Our target is a YCII-related domain-containing protein from Phaeodactylum tricornutum, or possibly one domain of it: MFRLVVSPARPKGRQSSLYGAAAFVLRPPTRWTTCRSLVQHTVPLRAVQYILTYEYVPDVLEKRGPFRDEHLRLARDYVTENRAVAGGPTGAVGTNVPTGALFLFTDRDAAREFVARDPYVAHGIVTAHTIQEWNVVVQKADDDDGDSKRVHSKQQGPL

Our starting design is a 64-residue minibinder: SEEDKRELKAIVSSLVDAYEANSAVLQRMKKSGKASEKAKKKLADIIEGIRESIIATDEIIKAM

The two are predicted to dock like this:
């Protein structure tokens, strides 16, 4: 089961081509309100991502208060360092109380470390979590042909 | 140096392994009901110490 996917999700060659050409045009907003870079572009997801899901205690809004700033700082740091792509609460529709959260990481070790560091986990706000590989087969292809440096027309490893 | 940074990152990886292993043991102790409250508390304290070590080591890496 788990060991059958141990093959490196990022063979060396794909890894270098992925970030060598991707413009890190995704910038944090200034102060964090953007000084507005007109060249800001979305960065394509790598072929393999790692989905972290949390389940929360029912009274998460009350319990998370003392730890929320640290949690958010941790998540933002991981995004700034390109270890995470995005994250946020889930399950709030209808009640405005999230039942969990979802985060996307660029590698499994980043997700594992995030869990180990997260005050929401340490203080019992998270009752369960999972980390799952996600093979990205279809995604929006914005600006992929803006510069000819990356000439990769074929789908890589379609299912 | 970059080699020192790489070694510290490997140490973080080992600490995460220990965090997960100890957490798994604590969860089994809780499910079995056979472990004393004192033993569970001691293991929880060990886990928190590992977490603190991960955070501190990451801070060192960022300062390099």
């Amino acid at each position: 089961m788990f060991r059958l996917v141990v093959s490196p999700a990022r063979p060396k060659g794909r890894q270098s081509s992925l970030y060598g050409a991707a413009a890190f045009v995704l910038r944090p907003p200034t102060r964090w309100t953007t000084c507005r870079s007109l060249v800001q572009h979305t960065v394509p997801l790598r072929a393999v991502q790692y989905i972290l899901t949390y389940e929360y205690v029912p009274d998460v809004l009350e319990k998370r208060g003392p730890f929320r700033d640290e949690h958010l700082r941790l998540a933002r740091d991981y995004v700034t360092e390109n270890r995470a792509v995005a994250g946020g609460p889930t399950g709030a529709v209808g009640t405005n109380v999230p039942t969990g959260a979802l985060f996307l990481f660029t590698d499994r070790d980043a997700a594992r470390e995030f869990v180990a560091r997260d005050p929401y986990v340490a203080h019992g706000i998270v009752t369960a979590h999972t980390i799952q590989e996600w093979n990205v087969v279809v995604q929006k292809a914005d600006d992929d042909d803006g510069d000819s440096k990356r000439v990769h027309s074929k789908q890589q490893g379609p299912l | 140096s970059e080699e020192d940074k790489r070694e510290l990152k490997a140490i973080v990886s080992s600490l995460v392994d220990a965090y997960e292993a100890n957490s798994a043991v604590l969860q089994r102790m809780k499910k079995s009901g056979k472990a004393s409250e004192k033993a569970k508390k001691k293991l929880a304290d060990i886990i928190e110490g590992i977490r603190e070590s991960i955070i501190a080591t990451d801070e060192i890496i960022k300062a390099m």

Two binder helices lie against a largely helical site rich in charged residues. The first meets the target's Arg112, Glu113 and Ala116, while the second runs past Arg117 and reaches Glu70, Asp77, Glu81 and Ala122. Every residue we discuss from 70 upward is the target's, and the lower numbers are the binder's.

All the structures and binding changes here are computed, not measured. We compare each mutant with the parent sequence, meaning the best design so far.

## Mutant 1

Basically, Val16Ile pushes predicted binding far downward. Like valine, isoleucine rests on Arg112 and Glu113 from the first helix, but the binder shifts, and Val12 and Asp58 lose contacts. One extra carbon may be too much for this spot.

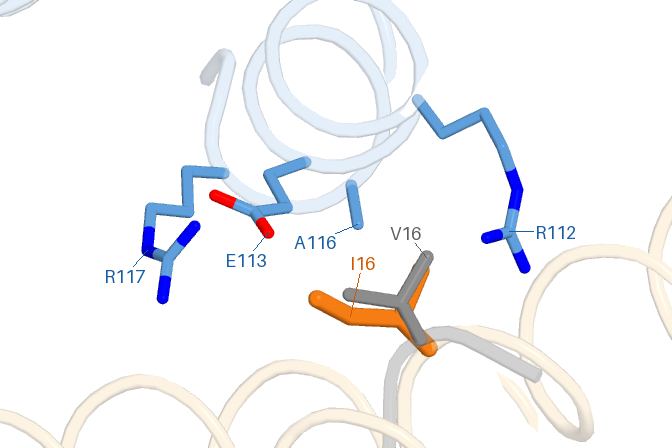
Val16Ile beside target Arg112, Glu113, Ala116 and Arg117, with the old side chain gray, the new one orange and the target's residues blue. These views use one predicted model apiece and draw its polar contacts as dashes; the discussion ignores those that don't recur across predictions.

## Mutant 2

Here we evaluate Tyr19Ile with Arg51Met, and the result is a much looser predicted binder than the parent sequence. Tyr19 normally leans on Ala116, while Arg51, on the second helix, forms a salt bridge with Glu70 and a hydrogen bond to the Arg117 backbone. Methionine can make neither bond. No reliable bound structure emerges, and we cannot divide the blame.

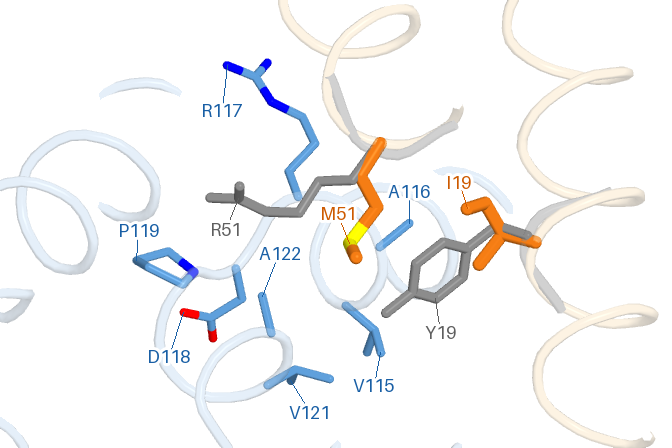
Tyr19Ile and Arg51Met overlaid on the parent's pose, near target Ala116, Arg117 and Ala122.

## Mutant 3

Next comes Val12His. This binder is predicted to bind far more weakly than the parent sequence. Histidine keeps valine's contact with Glu113, yet across on the second helix, Lys62 loses its salt bridge to Asp77. Perhaps the larger, polar ring disturbs how the binder sits.

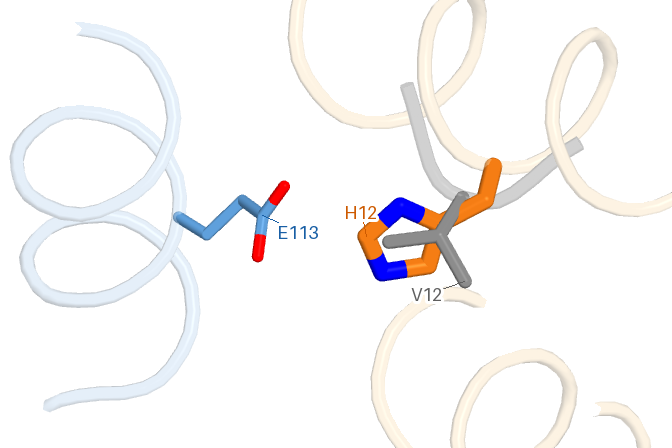
Val12His beside target Glu113.

## Mutant 4

We evaluate Asp17Glu with Ile55Asp, and the computed call is strongly unfavorable. In the parent, Asp17 pairs with Arg112 and Ile55 lies against Arg117, but the mutant has no dependable placement. The first edit keeps its charge while the second gives up a hydrophobic surface, so I suspect the second, though neither is tested alone.

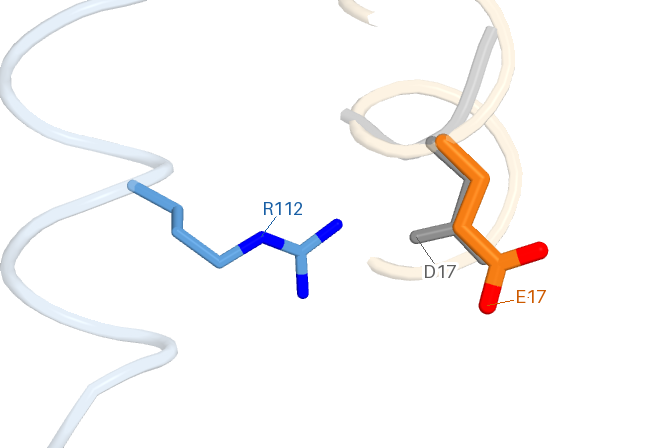
Asp17Glu overlaid on the parent's pose, beside target Arg112.

## Mutant 5

With Asp58Ser, the binder is expected to bind more tightly. On the second helix, Asp58 has a salt bridge to Arg117, but it also sits close to the negative Glu113. Serine removes that likely repulsion and hydrogen-bonds to Glu113, while the binder's Glu59 takes over the pairing with Arg117. This mutant becomes the parent sequence.

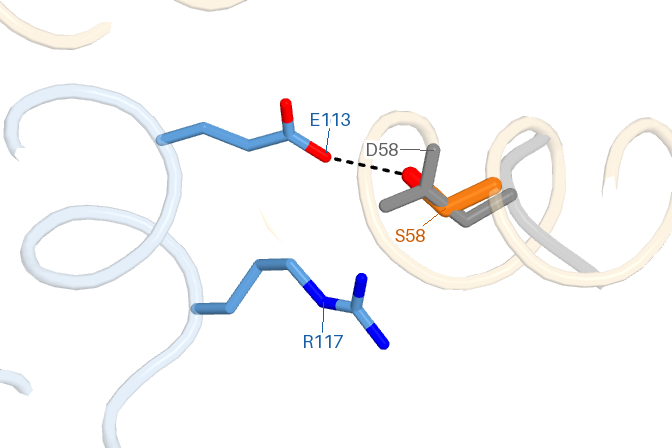
Asp58Ser with target Glu113 and Arg117.

## Mutant 6

Basically, Asp17Asn leaves predicted binding about where it is. The salt bridge to Arg112 becomes a hydrogen bond, so a neutral polar group seems sufficient, perhaps because the binder's Glu20 also pairs with that arginine. We keep Asp17.

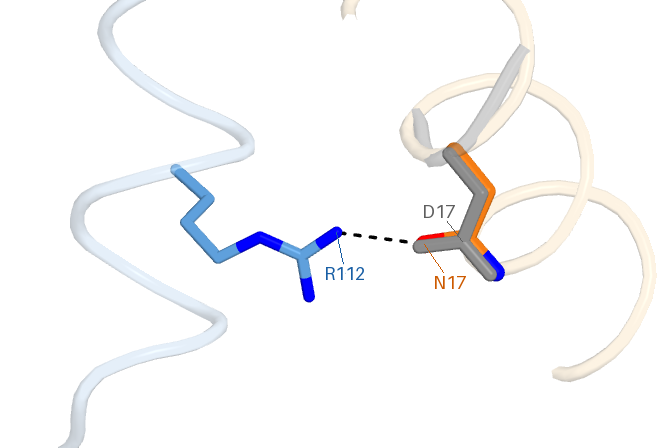
Asp17Asn beside target Arg112.

## Mutant 7

Now it is Val16Glu under evaluation, and the modelled binder is far looser than the parent sequence. Valine's snug contact with Arg112 and Glu113 gives way to no convincing arrangement at all. Glutamate might seem a good partner for the arginine, but it is longer than valine and would bring negative charge up to Glu113.

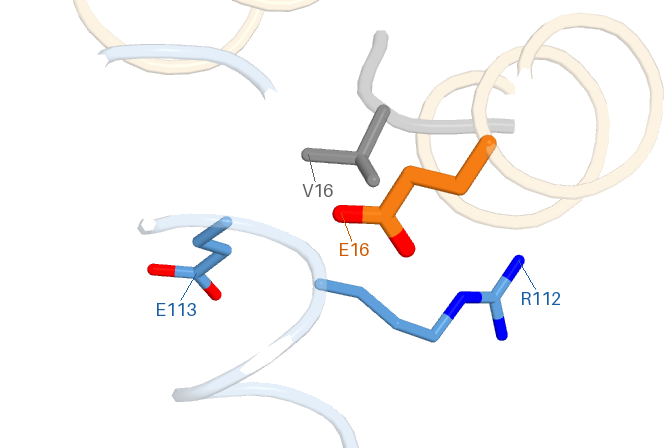
Val16Glu with target Arg112 and Glu113.

## Mutant 8

Take Asp17Tyr with Ile55Glu. This binder is predicted to bind much more weakly than the parent sequence. Tyrosine gives up the salt bridge and only grazes Arg112. Glu55 stays against Arg117 and even adds a salt bridge, but Arg51 loses its hold on Glu70, Ala122 and the Arg117 backbone. The new ion pair apparently cannot make up for those losses.

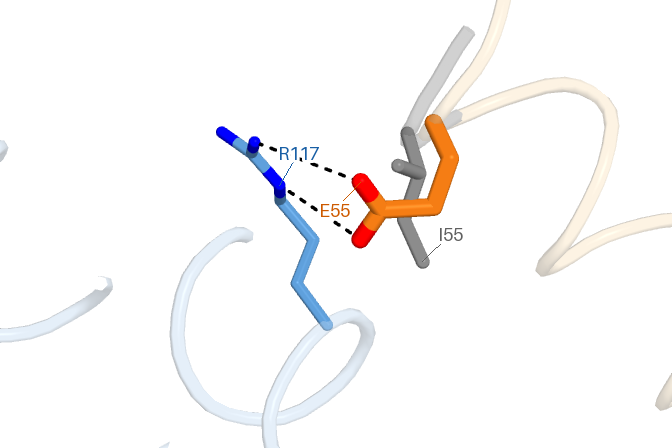
Ile55Glu beside target Arg117.

## Mutant 9

We evaluate Val16Ala, and the predicted effect is very unfavorable. Alanine hardly reaches Arg112 and leaves Glu113, and Ser58 loses its hydrogen bond too. With both smaller and larger residues faring badly, position 16 appears closely fitted to valine.

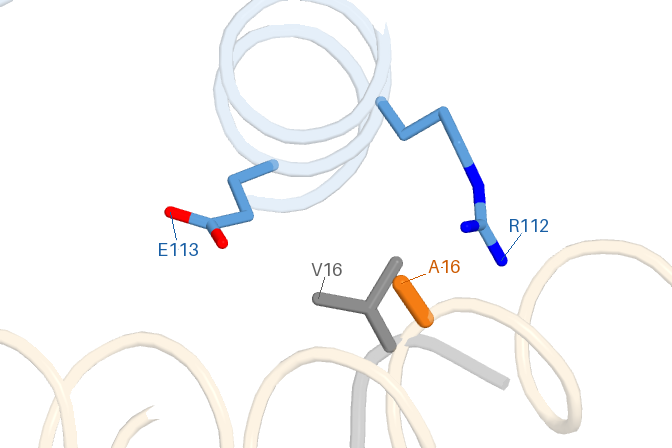
Val16Ala with target Arg112 and Glu113.

## Mutant 10

With Val12Ile and Glu20Ile, the binder is expected to bind far less tightly. Ile12 still lies against Glu113, but Ile20, on the same helix, cannot replace glutamate's salt bridge and merely brushes Arg112. Ser58's hydrogen bond also disappears. The lost charge pair is a plausible cause, though added bulk at 12 could contribute.

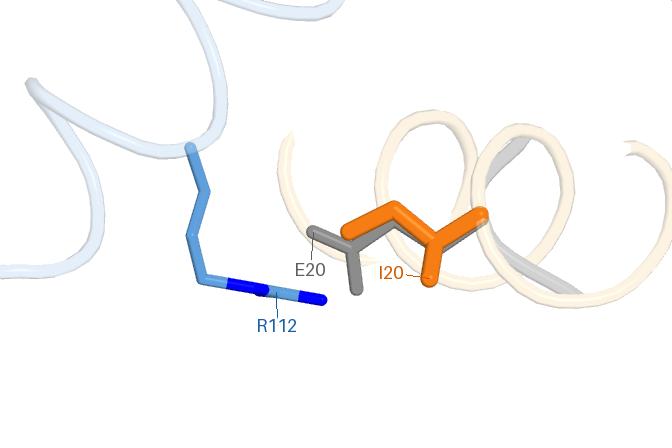
Glu20Ile beside target Arg112.

## Mutant 11

Basically, Glu20Lys with Ile54Arg sends predicted binding sharply down. Glu20's partner is Arg112, and Ile54, on the second helix, rests on Arg117. Each edit therefore aims a positive charge at an arginine. Repulsion from either could explain why the complex cannot be modelled with confidence.

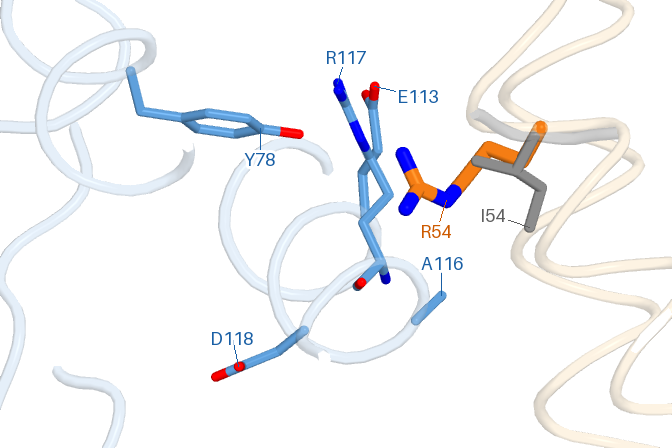
Ile54Arg overlaid on the parent's pose, near target Glu113, Ala116 and Arg117.

## Mutant 12

The edit this time is Ile50Val, and the predicted binder is about as tight as the parent sequence. Neither residue makes lasting contact with the target from this part of the second helix, which probably explains why trimming a carbon matters so little. Ile50 stays.

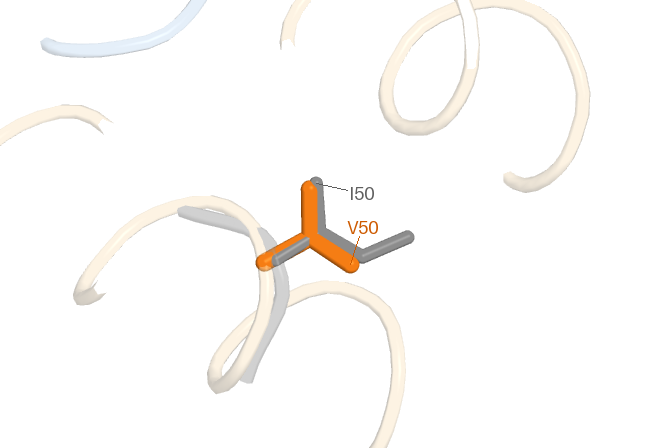
Ile50Val, with no target residue near enough to be drawn.

## Mutant 13

Consider Arg51Leu with Glu59Trp. This binder is computed to bind far more weakly than the parent sequence, and its position is uncertain. Leucine cannot reproduce Arg51's bonds to Glu70 and the Arg117 backbone, and tryptophan cannot supply Glu59's salt bridge to Arg117. Either loss could matter.

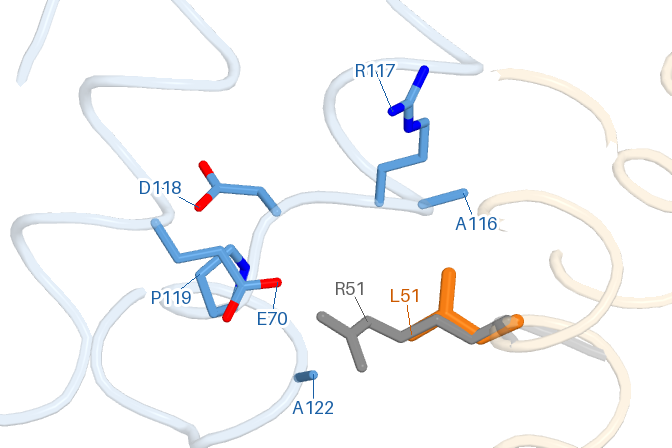
Arg51Leu overlaid on the parent's pose, near target Glu70, Arg117 and Ala122.

## Mutant 14

We evaluate Ile54Tyr, and the prediction is heavily unfavorable. Isoleucine fits against Arg117, whereas tyrosine yields no trustworthy complex. Aromatic rings often stack well on arginine, but there may be too little room here.

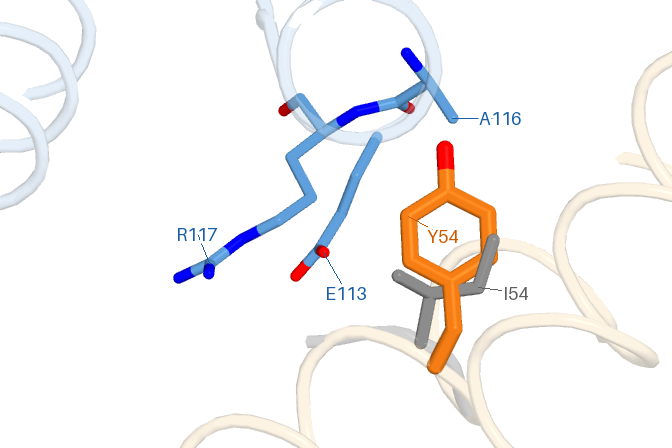
Ile54Tyr overlaid on the parent's pose, near target Glu113, Ala116 and Arg117.

## Mutant 15

With Ile54Phe, the binder is expected to bind much less tightly. The ring touches Ala116 as well as Arg117, and Arg51 gains a hydrogen bond to the Ala116 backbone. But Val12 and Ser58 let go of Glu113, and Lys62 lets go of Asp77. Since this ring lacks tyrosine's hydroxyl, bulk looks like the shared problem.

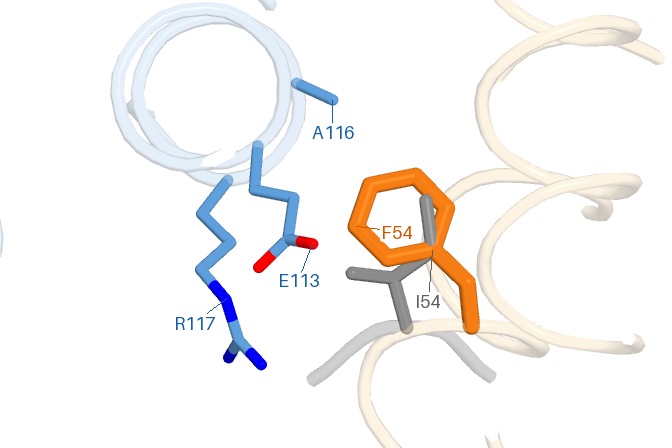
Ile54Phe with target Glu113, Ala116 and Arg117.

## Mutant 16

Basically, Ser58Ala moves predicted binding nowhere much. Alanine cannot make serine's hydrogen bond and only skims Glu113 and Arg117. That suggests the earlier gain comes mainly from removing aspartate, with the hydrogen bond adding little. We keep Ser58.

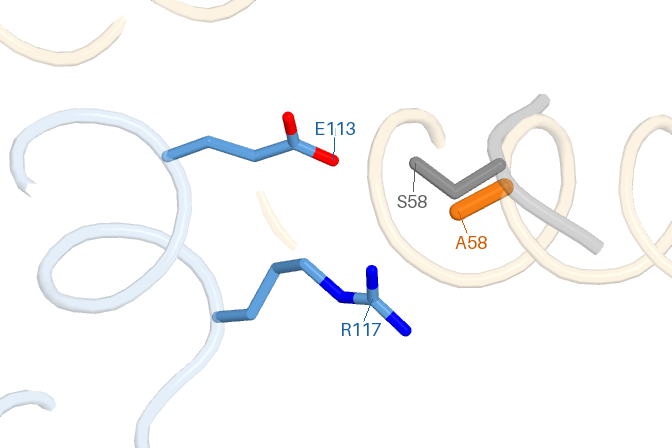
Ser58Ala with target Glu113 and Arg117.

## Mutant 17

Here it is Tyr19Leu that we evaluate, and the predicted binder is looser than the parent sequence. Leucine retains the contact with Ala116, though Ser58's hydrogen bond is lost. The contacts don't fully explain the drop, but a broad ring may cover this surface better.

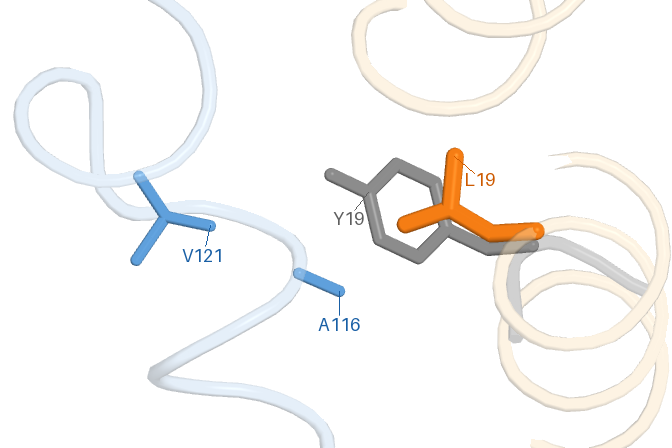
Tyr19Leu with target Ala116 and Val121.

## Mutant 18

Now try Val16His with Asp17Trp. This binder is predicted to bind far more weakly than the parent sequence, with no credible way of docking. Large rings replace both the valine against Arg112 and Glu113 and the aspartate paired with Arg112. Given how sensitive position 16 is, histidine alone might suffice, but we cannot separate the edits.

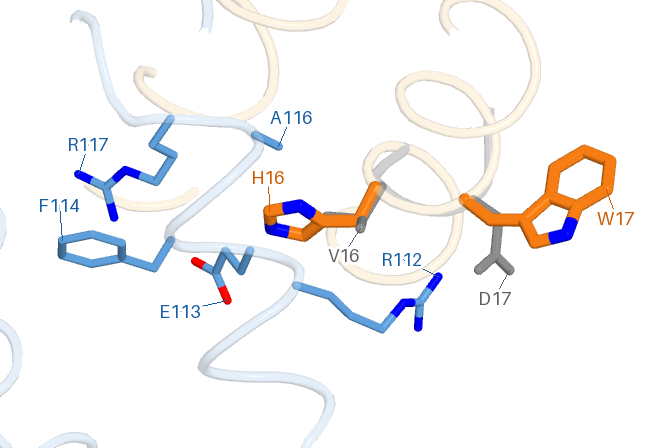
Val16His and Asp17Trp overlaid on the parent's pose, near target Arg112 and Glu113.

## Mutant 19

We evaluate Tyr19Trp with Glu48Trp, and the predicted effect is favorable. Where tyrosine lies on Ala116, Trp19 spreads over Val115, Ala116 and Val121. On the second helix, Glu48 has no stable contact, whereas Trp48 reaches Ala122 and His123. Arg51 also settles against Arg117. Covering more nonpolar surface probably helps, although neither edit can be credited alone. We carry both forward.

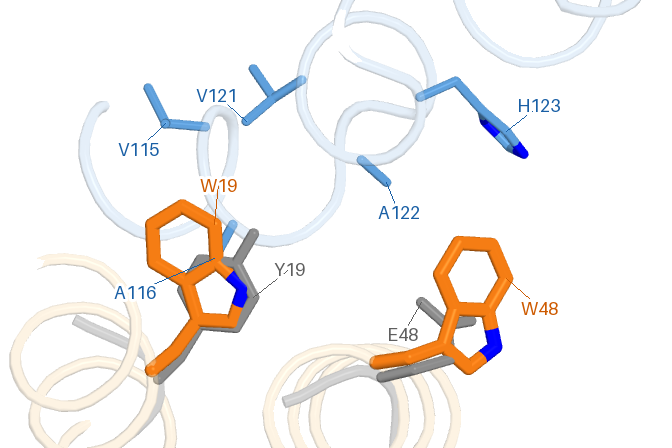
Tyr19Trp and Glu48Trp with target Val115, Ala116, Val121, Ala122 and His123.

## What this target wants

The best design overall carries Tyr19Trp, Glu48Trp and Asp58Ser: SEEDKRELKAIVSSLVDAWEANSAVLQRMKKSGKASEKAKKKLADIIWGIRESIIATSEIIKAM

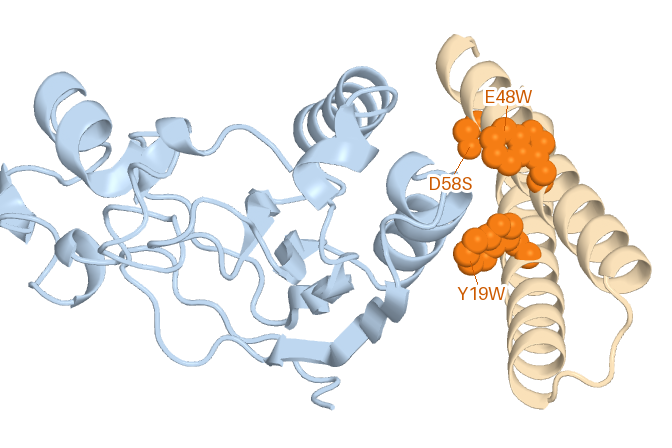
The whole final complex, with the target pale blue, the binder pale orange and the side chains that differ from the start as orange spheres.

Its interface is modelled with confidence, and it is predicted to bind far better than the starting design.

In the middle of the interface, the predictions favor compact, branched hydrophobic side chains: Val12 against Glu113, Val16 against Arg112 and Glu113, and Ile54 and Ile55 against Arg117. Avoid resizing position 16 or putting rings at 12 or 54. Large aromatics are favored instead at 19 and 48, at least as a pair, where they cover the target from Val115 to His123.

Around that packing, the predictions favor complementary charges: Glu20 for Arg112, Arg51 for Glu70, Glu59 for Arg117 and Lys62 for Asp77. The evidence for 20, 51, 55 and 59 comes from paired edits, and Lys62 is never varied. Position 17 takes either aspartate or asparagine. Finally, keep position 58 small and uncharged, because an acid that pairs with Arg117 there also has to sit beside Glu113.